# Side-chain substitutions in a minibinder against a Marinomonas DUF4404 protein

A helical surface that mixes charged and aliphatic side chains poses a problem of balance: a binder must cover nonpolar groups without stripping water from charges it cannot pair. The site considered here, on a DUF4404 family protein from Marinomonas, is such a surface, and its partner is a 77-residue minibinder.

Target sequence: MNETHEKTQAEIQSLYDELQAYLNSTIASPEQEHLYQKCDQLGEKLIDFRIALIGNNSILNQANIADLDTLLVEVTAARSNIQKDVSALKTVSQVASLIDKVLEKLIKIV

Starting binder sequence: SRESLRAQVDEVYENGGAAAARTGLTKREQILMRRIITDWYIQEGFTSLDDLSEEEWEELEEYVTEEFDRDMAKRAQ

The two are predicted to dock like this:
Amino acid sequence: MNETHEKTQAEIQSLYDELQAYLNSTIASPEQEHLYQKCDQLGEKLIDFRIALIGNNSILNQANIADLDTLLVEVTAARSNIQKDVSALKTVSQVASLIDKVLEKLIKIV
Amino acid sequence: SRESLRAQVDEVYENGGAAAARTGLTKREQILMRRIITDWYIQEGFTSLDDLSEEEWEELEEYVTEEFDRDMAKRAQ
């Protein structure tokens, strides 16, 4: 099994879980529903990635190593931002941007 | 390979005993269900999605039911 693929899947899974916890900890609002919809998209793509990983599918071939590295960098950055305990101002737009950057790179792979 | 793993995962989601009891799941609940299903496949060491034996289907259904109920209980707190 490719260690890079397993690490990438685990990082995306952690990001998804952390985003869900972050959104669940705030009072629901119409603005938050937009973020939940983006998290749904991330969750669907994570499932696509996991299915490809299980099936040893060629869509995760080594020709995408640079794309996987870029995805991992973006996921790690997004996780760091969400995990900070500092009461930093996070707008809907800022959180949406974190998710969109990850989705953009993930969609190129799966 | 003749079928994508995604299609078979969706089939397991729809055909499991828990699926009959969970008609009308929200999108997030459907994602959770499929995450749990793929978790089981990964931890059991499957490298393809061939037809599961009756025993394997029963094990999967039990796993999905337990994990889904546990996650839903956490969200209700």

Each round mutates the best design so far, called the template, and compares the variant with it. All structures and binding effects are computed, and would require experiments to confirm them. Target residues are identified as such, and all others belong to the binder.

## Thr38→His and Thr47→Glu

For the binder carrying Thr38→His and Thr47→Glu, predicted association is strongly disfavored relative to the starting template. Thr38, in helix 2, hydrogen-bonds to target Arg50 and rests against target Ile54, while loop residue Thr47 only grazes the surface. The variant cannot be placed reliably. Crowding by the histidine ring is plausible, but neither mutation can be blamed individually.

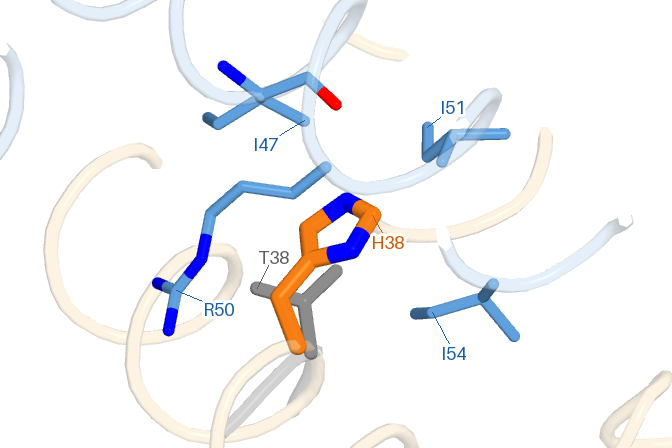
Thr38→His is laid onto the template's pose near target Arg50 and Ile54, with the old side chain gray, the new one orange and target residues blue. Here and below, any dashes link polar atoms that lie close in one sampled model; the description keeps to bonds found in a majority of the models.

## Arg28→Phe

Under Arg28→Phe, predicted affinity goes down. Arg28, in helix 2, forms a salt bridge with target Asp40 and lies against target Tyr36. Phenylalanine cannot pair with a carboxylate, but without a dependable model of this complex, the cause of the decline remains uncertain.

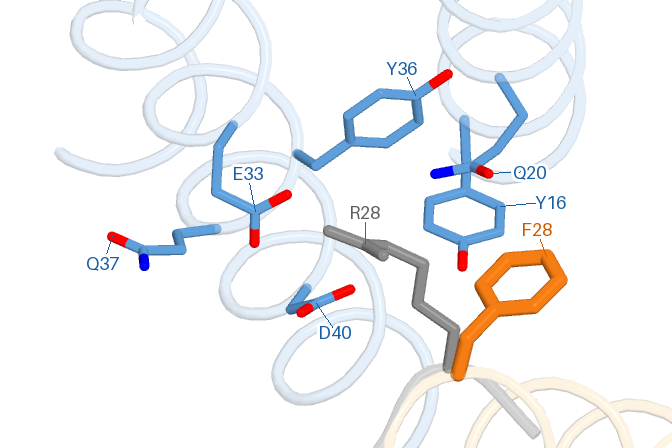
Arg28→Phe is laid onto the template's pose near target Tyr36 and Asp40.

## Tyr13→Phe and Arg34→Ala

Introducing Tyr13→Phe and Arg34→Ala raises the computed affinity, and this variant becomes the template. Tyr13, in helix 1, has no persistent contact, whereas Phe13 settles against target Ile51 and Ile54. Ala34, in helix 2, retains the arginine's contact with target Ile47. Backbone hydrogen bonds also appear from Gly17 to target Asp48 and from Ser48 to target Ile54. Shedding a hydroxyl and a charge probably suits these isoleucines, although the credit belongs to the pair.

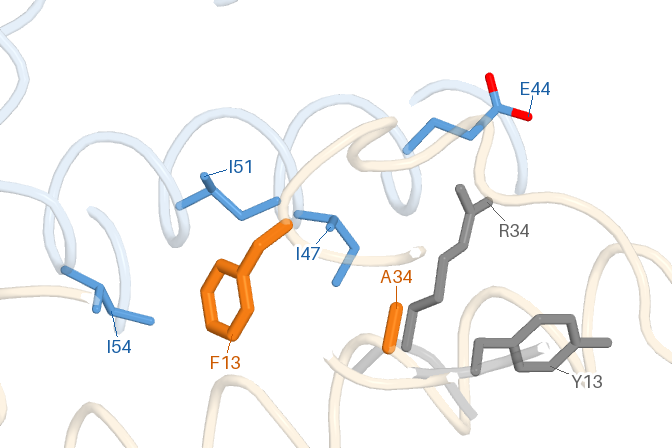
Tyr13→Phe and Arg34→Ala are shown with target Ile47, Ile51 and Ile54.

## Gly17→Tyr

Gly17→Tyr weakens predicted binding. This loop position exchanges its backbone hydrogen bond to target Asp48 for packing and a hydrogen bond with target Glu44. Glycine allows backbone conformations that other residues resist, so the new contacts may fail to repay a disturbed loop.

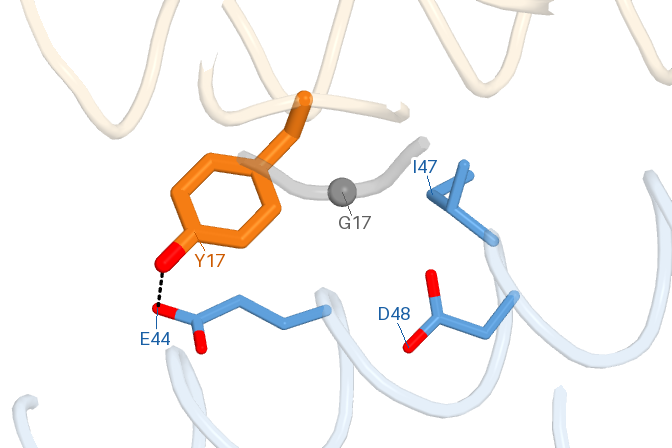
Gly17→Tyr is shown with target Glu44, Ile47 and Asp48.

## Lys27→Gly and Arg28→Phe

According to the prediction, the variant with Lys27→Gly and Arg28→Phe binds worse than the template. Helix 2 loses its salt bridges to target Glu44 and Asp40, and Phe28 merely brushes target Tyr16 and Gln20. Lost charge pairing may contribute, as may glycine's tendency to destabilize helices.

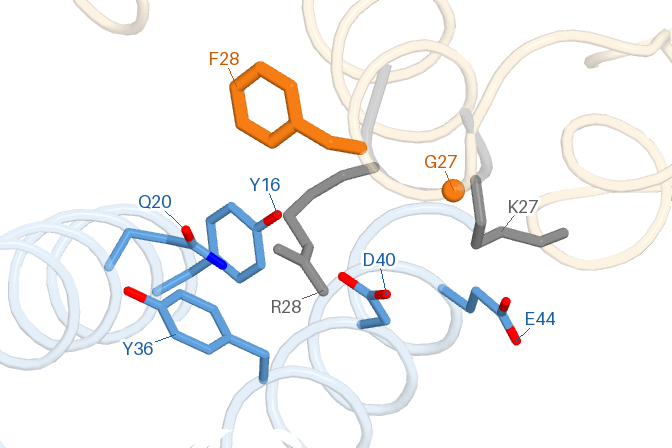
Lys27→Gly and Arg28→Phe appear with target Tyr36, Asp40 and Glu44.

## Gly17→Arg

For Gly17→Arg, the computed verdict on binding is unfavorable. The backbone hydrogen bond to target Asp48 disappears again, and arginine finds no lasting partner despite the acidic site. That such different replacements both fall behind suggests the loop benefits from glycine itself.

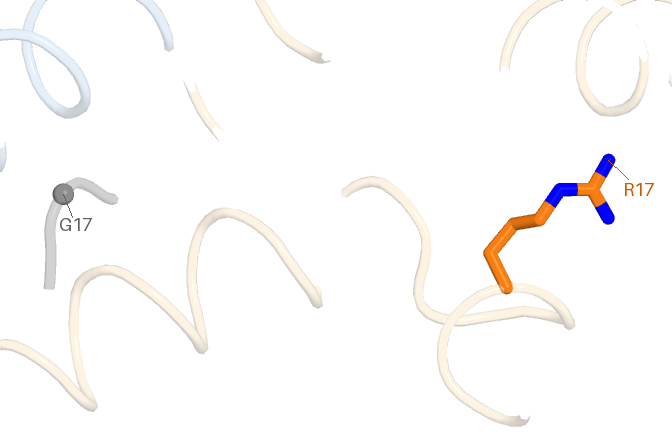
Gly17→Arg is shown with the template laid onto the variant's pose.

## Ile31→Asn

For the binder carrying Ile31→Asn, modelled association is strongly disfavored. Ile31, in helix 2, lies over target Gly43, between target Asp40 and Glu44. The variant yields no trustworthy binding geometry. Isoleucine probably fills the hollow left by the glycine, where a polar amide would give up water for little return.

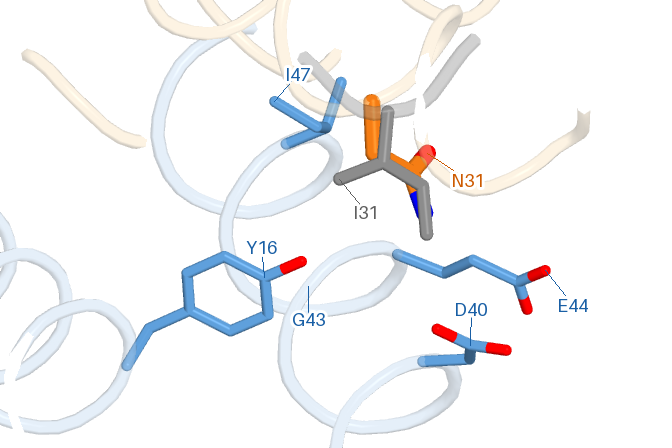
Ile31→Asn is laid onto the template's pose near target Asp40, Gly43 and Glu44.

## Arg28→Trp and Phe46→Trp

Under Arg28→Trp and Phe46→Trp, predicted affinity holds about steady, and the template is retained. Position 28 trades its salt bridge with target Asp40 for a hydrogen bond to target Gln20, while loop position 46 still only skims target Ile54. Ile31 leaves target Glu44 and, along with Arg35, meets target Tyr16. These gains may offset the lost bridge.

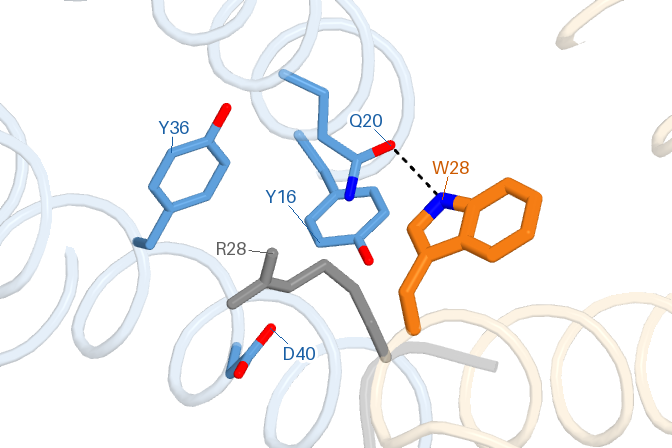
Arg28→Trp appears with target Tyr16, Gln20, Tyr36 and Asp40.

## Arg35→Leu

Introducing Arg35→Leu raises the predicted affinity, and the mutation is carried forward. Arg35, in helix 2, pairs with target Asp17 but sits close to the like charge of target Arg50. Leu35 keeps the backbone hydrogen bond to that arginine and nestles among target Tyr16, Leu46 and Ile47. Nonpolar burial and relief from repulsion apparently outweigh the salt bridge.

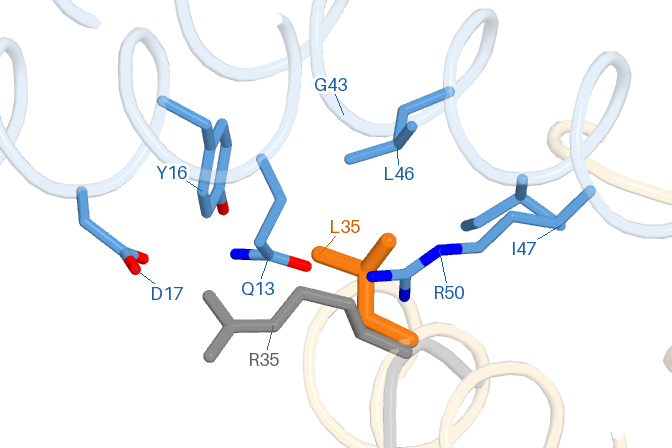
Arg35→Leu is shown with target Tyr16, Asp17, Leu46, Ile47 and Arg50.

## Gly17→Tyr and Lys27→Gln

Together, Gly17→Tyr and Lys27→Gln greatly weaken computed binding. The hydrogen bond to target Asp48 and the salt bridge to target Glu44 both vanish. The binder shifts, drawing Phe13 away from target Ile51 and Ile54. Tyr17 alone costs less on the earlier template, which suggests that losing Lys27 adds to the damage.

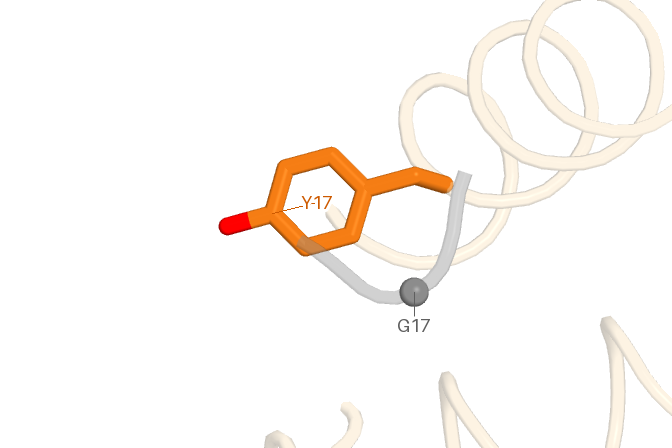
Gly17→Tyr is shown with the template laid onto the variant's pose.

## Asp39→Asn and Ile42→Lys

According to the prediction, the variant with Asp39→Asn and Ile42→Lys binds far worse than the template. Both positions lie in helix 2. Neutral Asn39 forfeits the salt bridge to target Arg50, and where Ile42 touches target Arg50, Leu53 and Ile54, lysine keeps only the last. Arg28 also loses its salt bridges. Removing a negative charge while adding a positive one probably suits the surroundings of target Arg50 poorly.

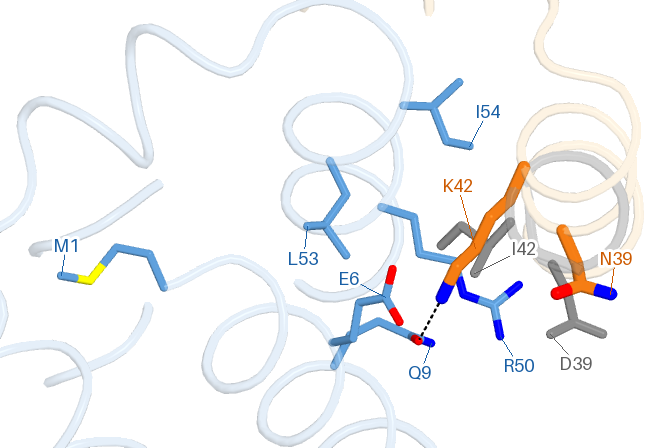
Asp39→Asn and Ile42→Lys appear with target Arg50, Leu53 and Ile54.

## Ala18→Asn and Thr38→Val

For Ala18→Asn with Thr38→Val, the computed verdict is neutral, leaving the template unchanged. Loop position 18 makes no lasting contact in either form. Val38 stays against target Arg50 and exchanges target Ile54 for Ile51. Because valine resembles threonine in shape, compactness may matter more here than the hydroxyl.

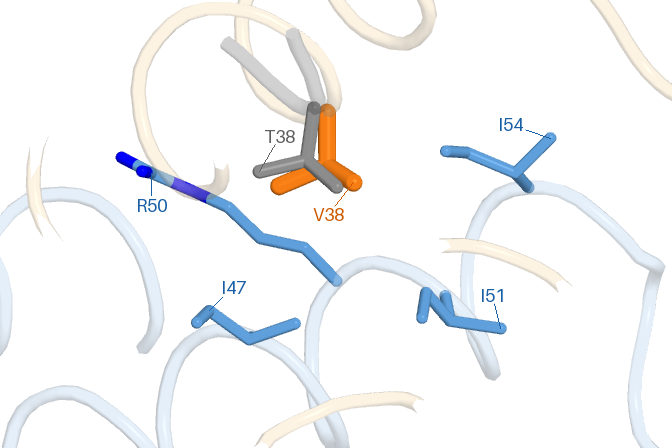
Thr38→Val is shown with target Arg50, Ile51 and Ile54.

## Gly16→Val and Ile42→Trp

For the binder carrying Gly16→Val and Ile42→Trp, predicted association is disfavored. Trp42 stays on target Leu53 and Ile54 but leaves target Arg50 and hydrogen-bonds to target Glu6. In the loop, Val16 loses glycine's glancing contacts. Although the binder's N-terminal region gains contacts, Phe13 leaves the target isoleucines and Gly17 releases target Asp48. Added bulk at either position could be responsible.

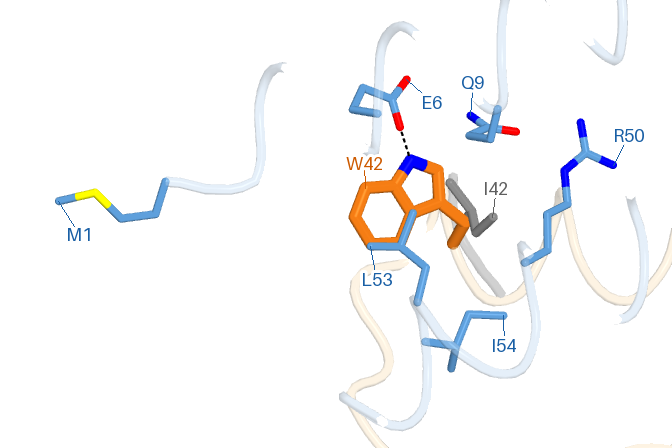
Ile42→Trp appears with target Glu6, Arg50, Leu53 and Ile54.

## Gly17→His and Ile42→Glu

Under Gly17→His and Ile42→Glu, modelled affinity falls sharply. His17 maintains a hydrogen bond to target Asp48 and touches target Glu44. Glu42 hydrogen-bonds to target Gln9 but abandons target Arg50, Leu53 and Ile54. Losing this nonpolar cover probably compounds the cost of replacing the glycine.

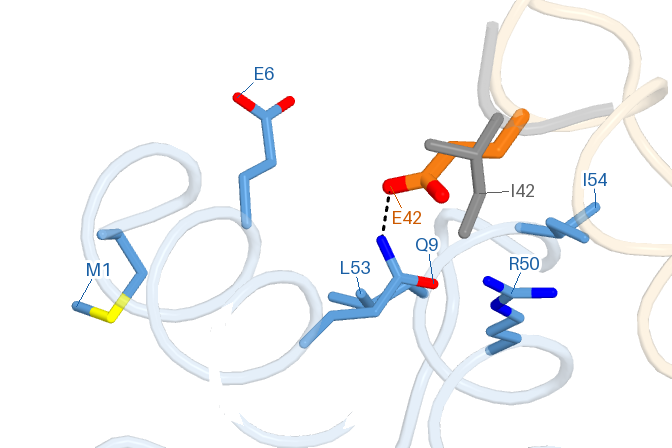
Ile42→Glu is shown with target Gln9, Arg50, Leu53 and Ile54.

## Arg28→Leu and Tyr41→Met

Introducing Arg28→Leu and Tyr41→Met leaves predicted affinity about the same, so the template stands. Leu28 gives up salt bridges to target Glu33 and Asp40, while Met41, in helix 2, preserves the contact with target Ile54. The binder repositions, with Leu5 replacing Phe13 against target Ile51 and Ile54, and Gly17 losing its hydrogen bond. The new packing may compensate for these losses.

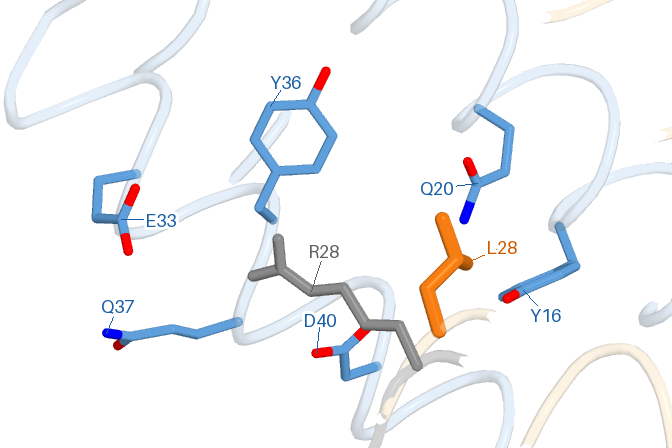
Arg28→Leu appears with target Glu33, Tyr36 and Asp40.

## Phe13→Gln and Ala34→Gly

Phe13→Gln combined with Ala34→Gly weakens predicted binding. Gln13 no longer engages target Ile51 and Ile54, and Gly34 scarcely reaches target Ile47. Both mutations remove nonpolar surface, which new contacts from Val12 and Leu49 to target Ile51 apparently cannot replace.

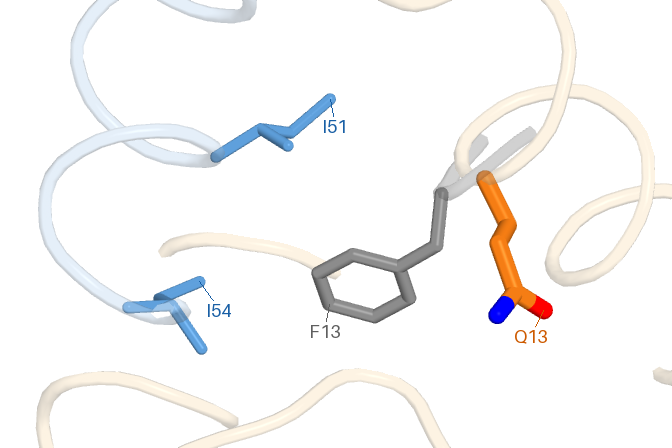
Phe13→Gln is shown with target Ile51 and Ile54.

## Leu32→Ile and Tyr41→Phe

According to the prediction, the variant with Leu32→Ile and Tyr41→Phe binds better than the template, which it replaces. In helix 2, Ile32 gains only a faint contact with target Tyr16, and Phe41 leans on target Ile54 as tyrosine does. Ser48 loses its backbone hydrogen bond. Removing a hydroxyl beside an isoleucine may help, but the contacts do not clearly explain the gain.

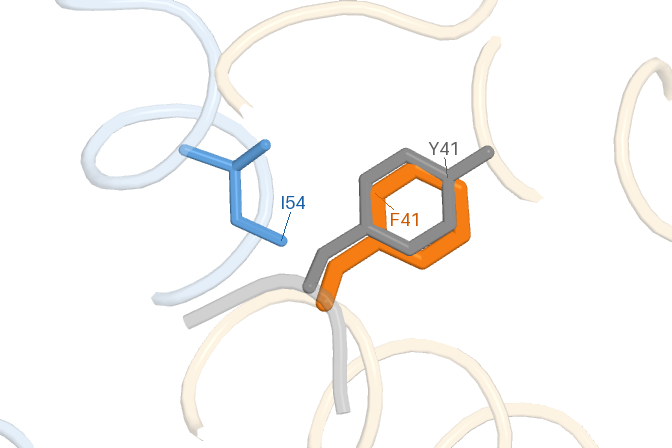
Tyr41→Phe is shown with target Ile54.

## The resulting design and what the predictions favor

The best design overall carries Tyr13→Phe, Leu32→Ile, Arg34→Ala, Arg35→Leu and Tyr41→Phe. Its interface is confidently modelled, and it is predicted to bind far better than the starting design.

Final binder sequence: SRESLRAQVDEVFENGGAAAARTGLTKREQIIMALIITDWFIQEGFTSLDDLSEEEWEELEEYVTEEFDRDMAKRAQ

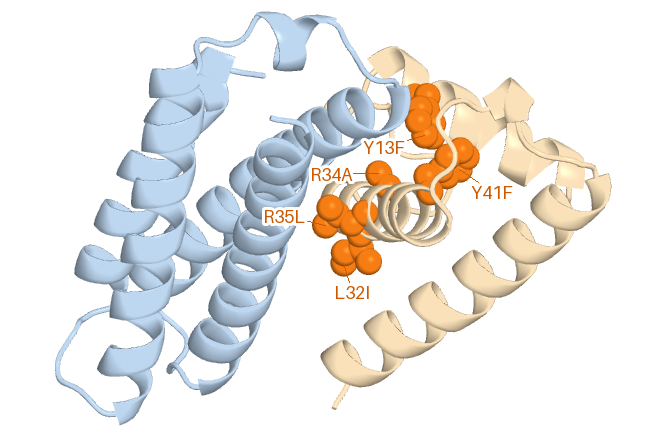
The final complex shows the target in pale blue and the binder in pale orange, with side chains that differ from the start as orange spheres.

The predictions favor a nonpolar face on helix 2, supported by helix 1. The clearest evidence comes from single mutations, which support Ile31 over target Gly43 and Leu35 against target Tyr16, Leu46 and Ile47. Paired mutations suggest phenylalanine at 13 and 41 beside target Ile54, alanine at 34, a compact threonine or valine at 38, and isoleucine at 42.

Around this core, the favored design pairs Lys27 with target Glu44 and Asp39 with target Arg50, and keeps glycine at 17 for its backbone hydrogen bond to target Asp48. Arg28 bridges target Glu33 and Asp40 but appears more negotiable: tryptophan and leucine are tolerated in paired mutations, although phenylalanine is disfavored.

The predictions argue against side chains at 17, polar replacements at 13 or 31, charge or extra bulk at 42, and positive charge near target Arg50. Across this site, a new hydrogen bond is seldom expected to repay the loss of well-fitted nonpolar packing.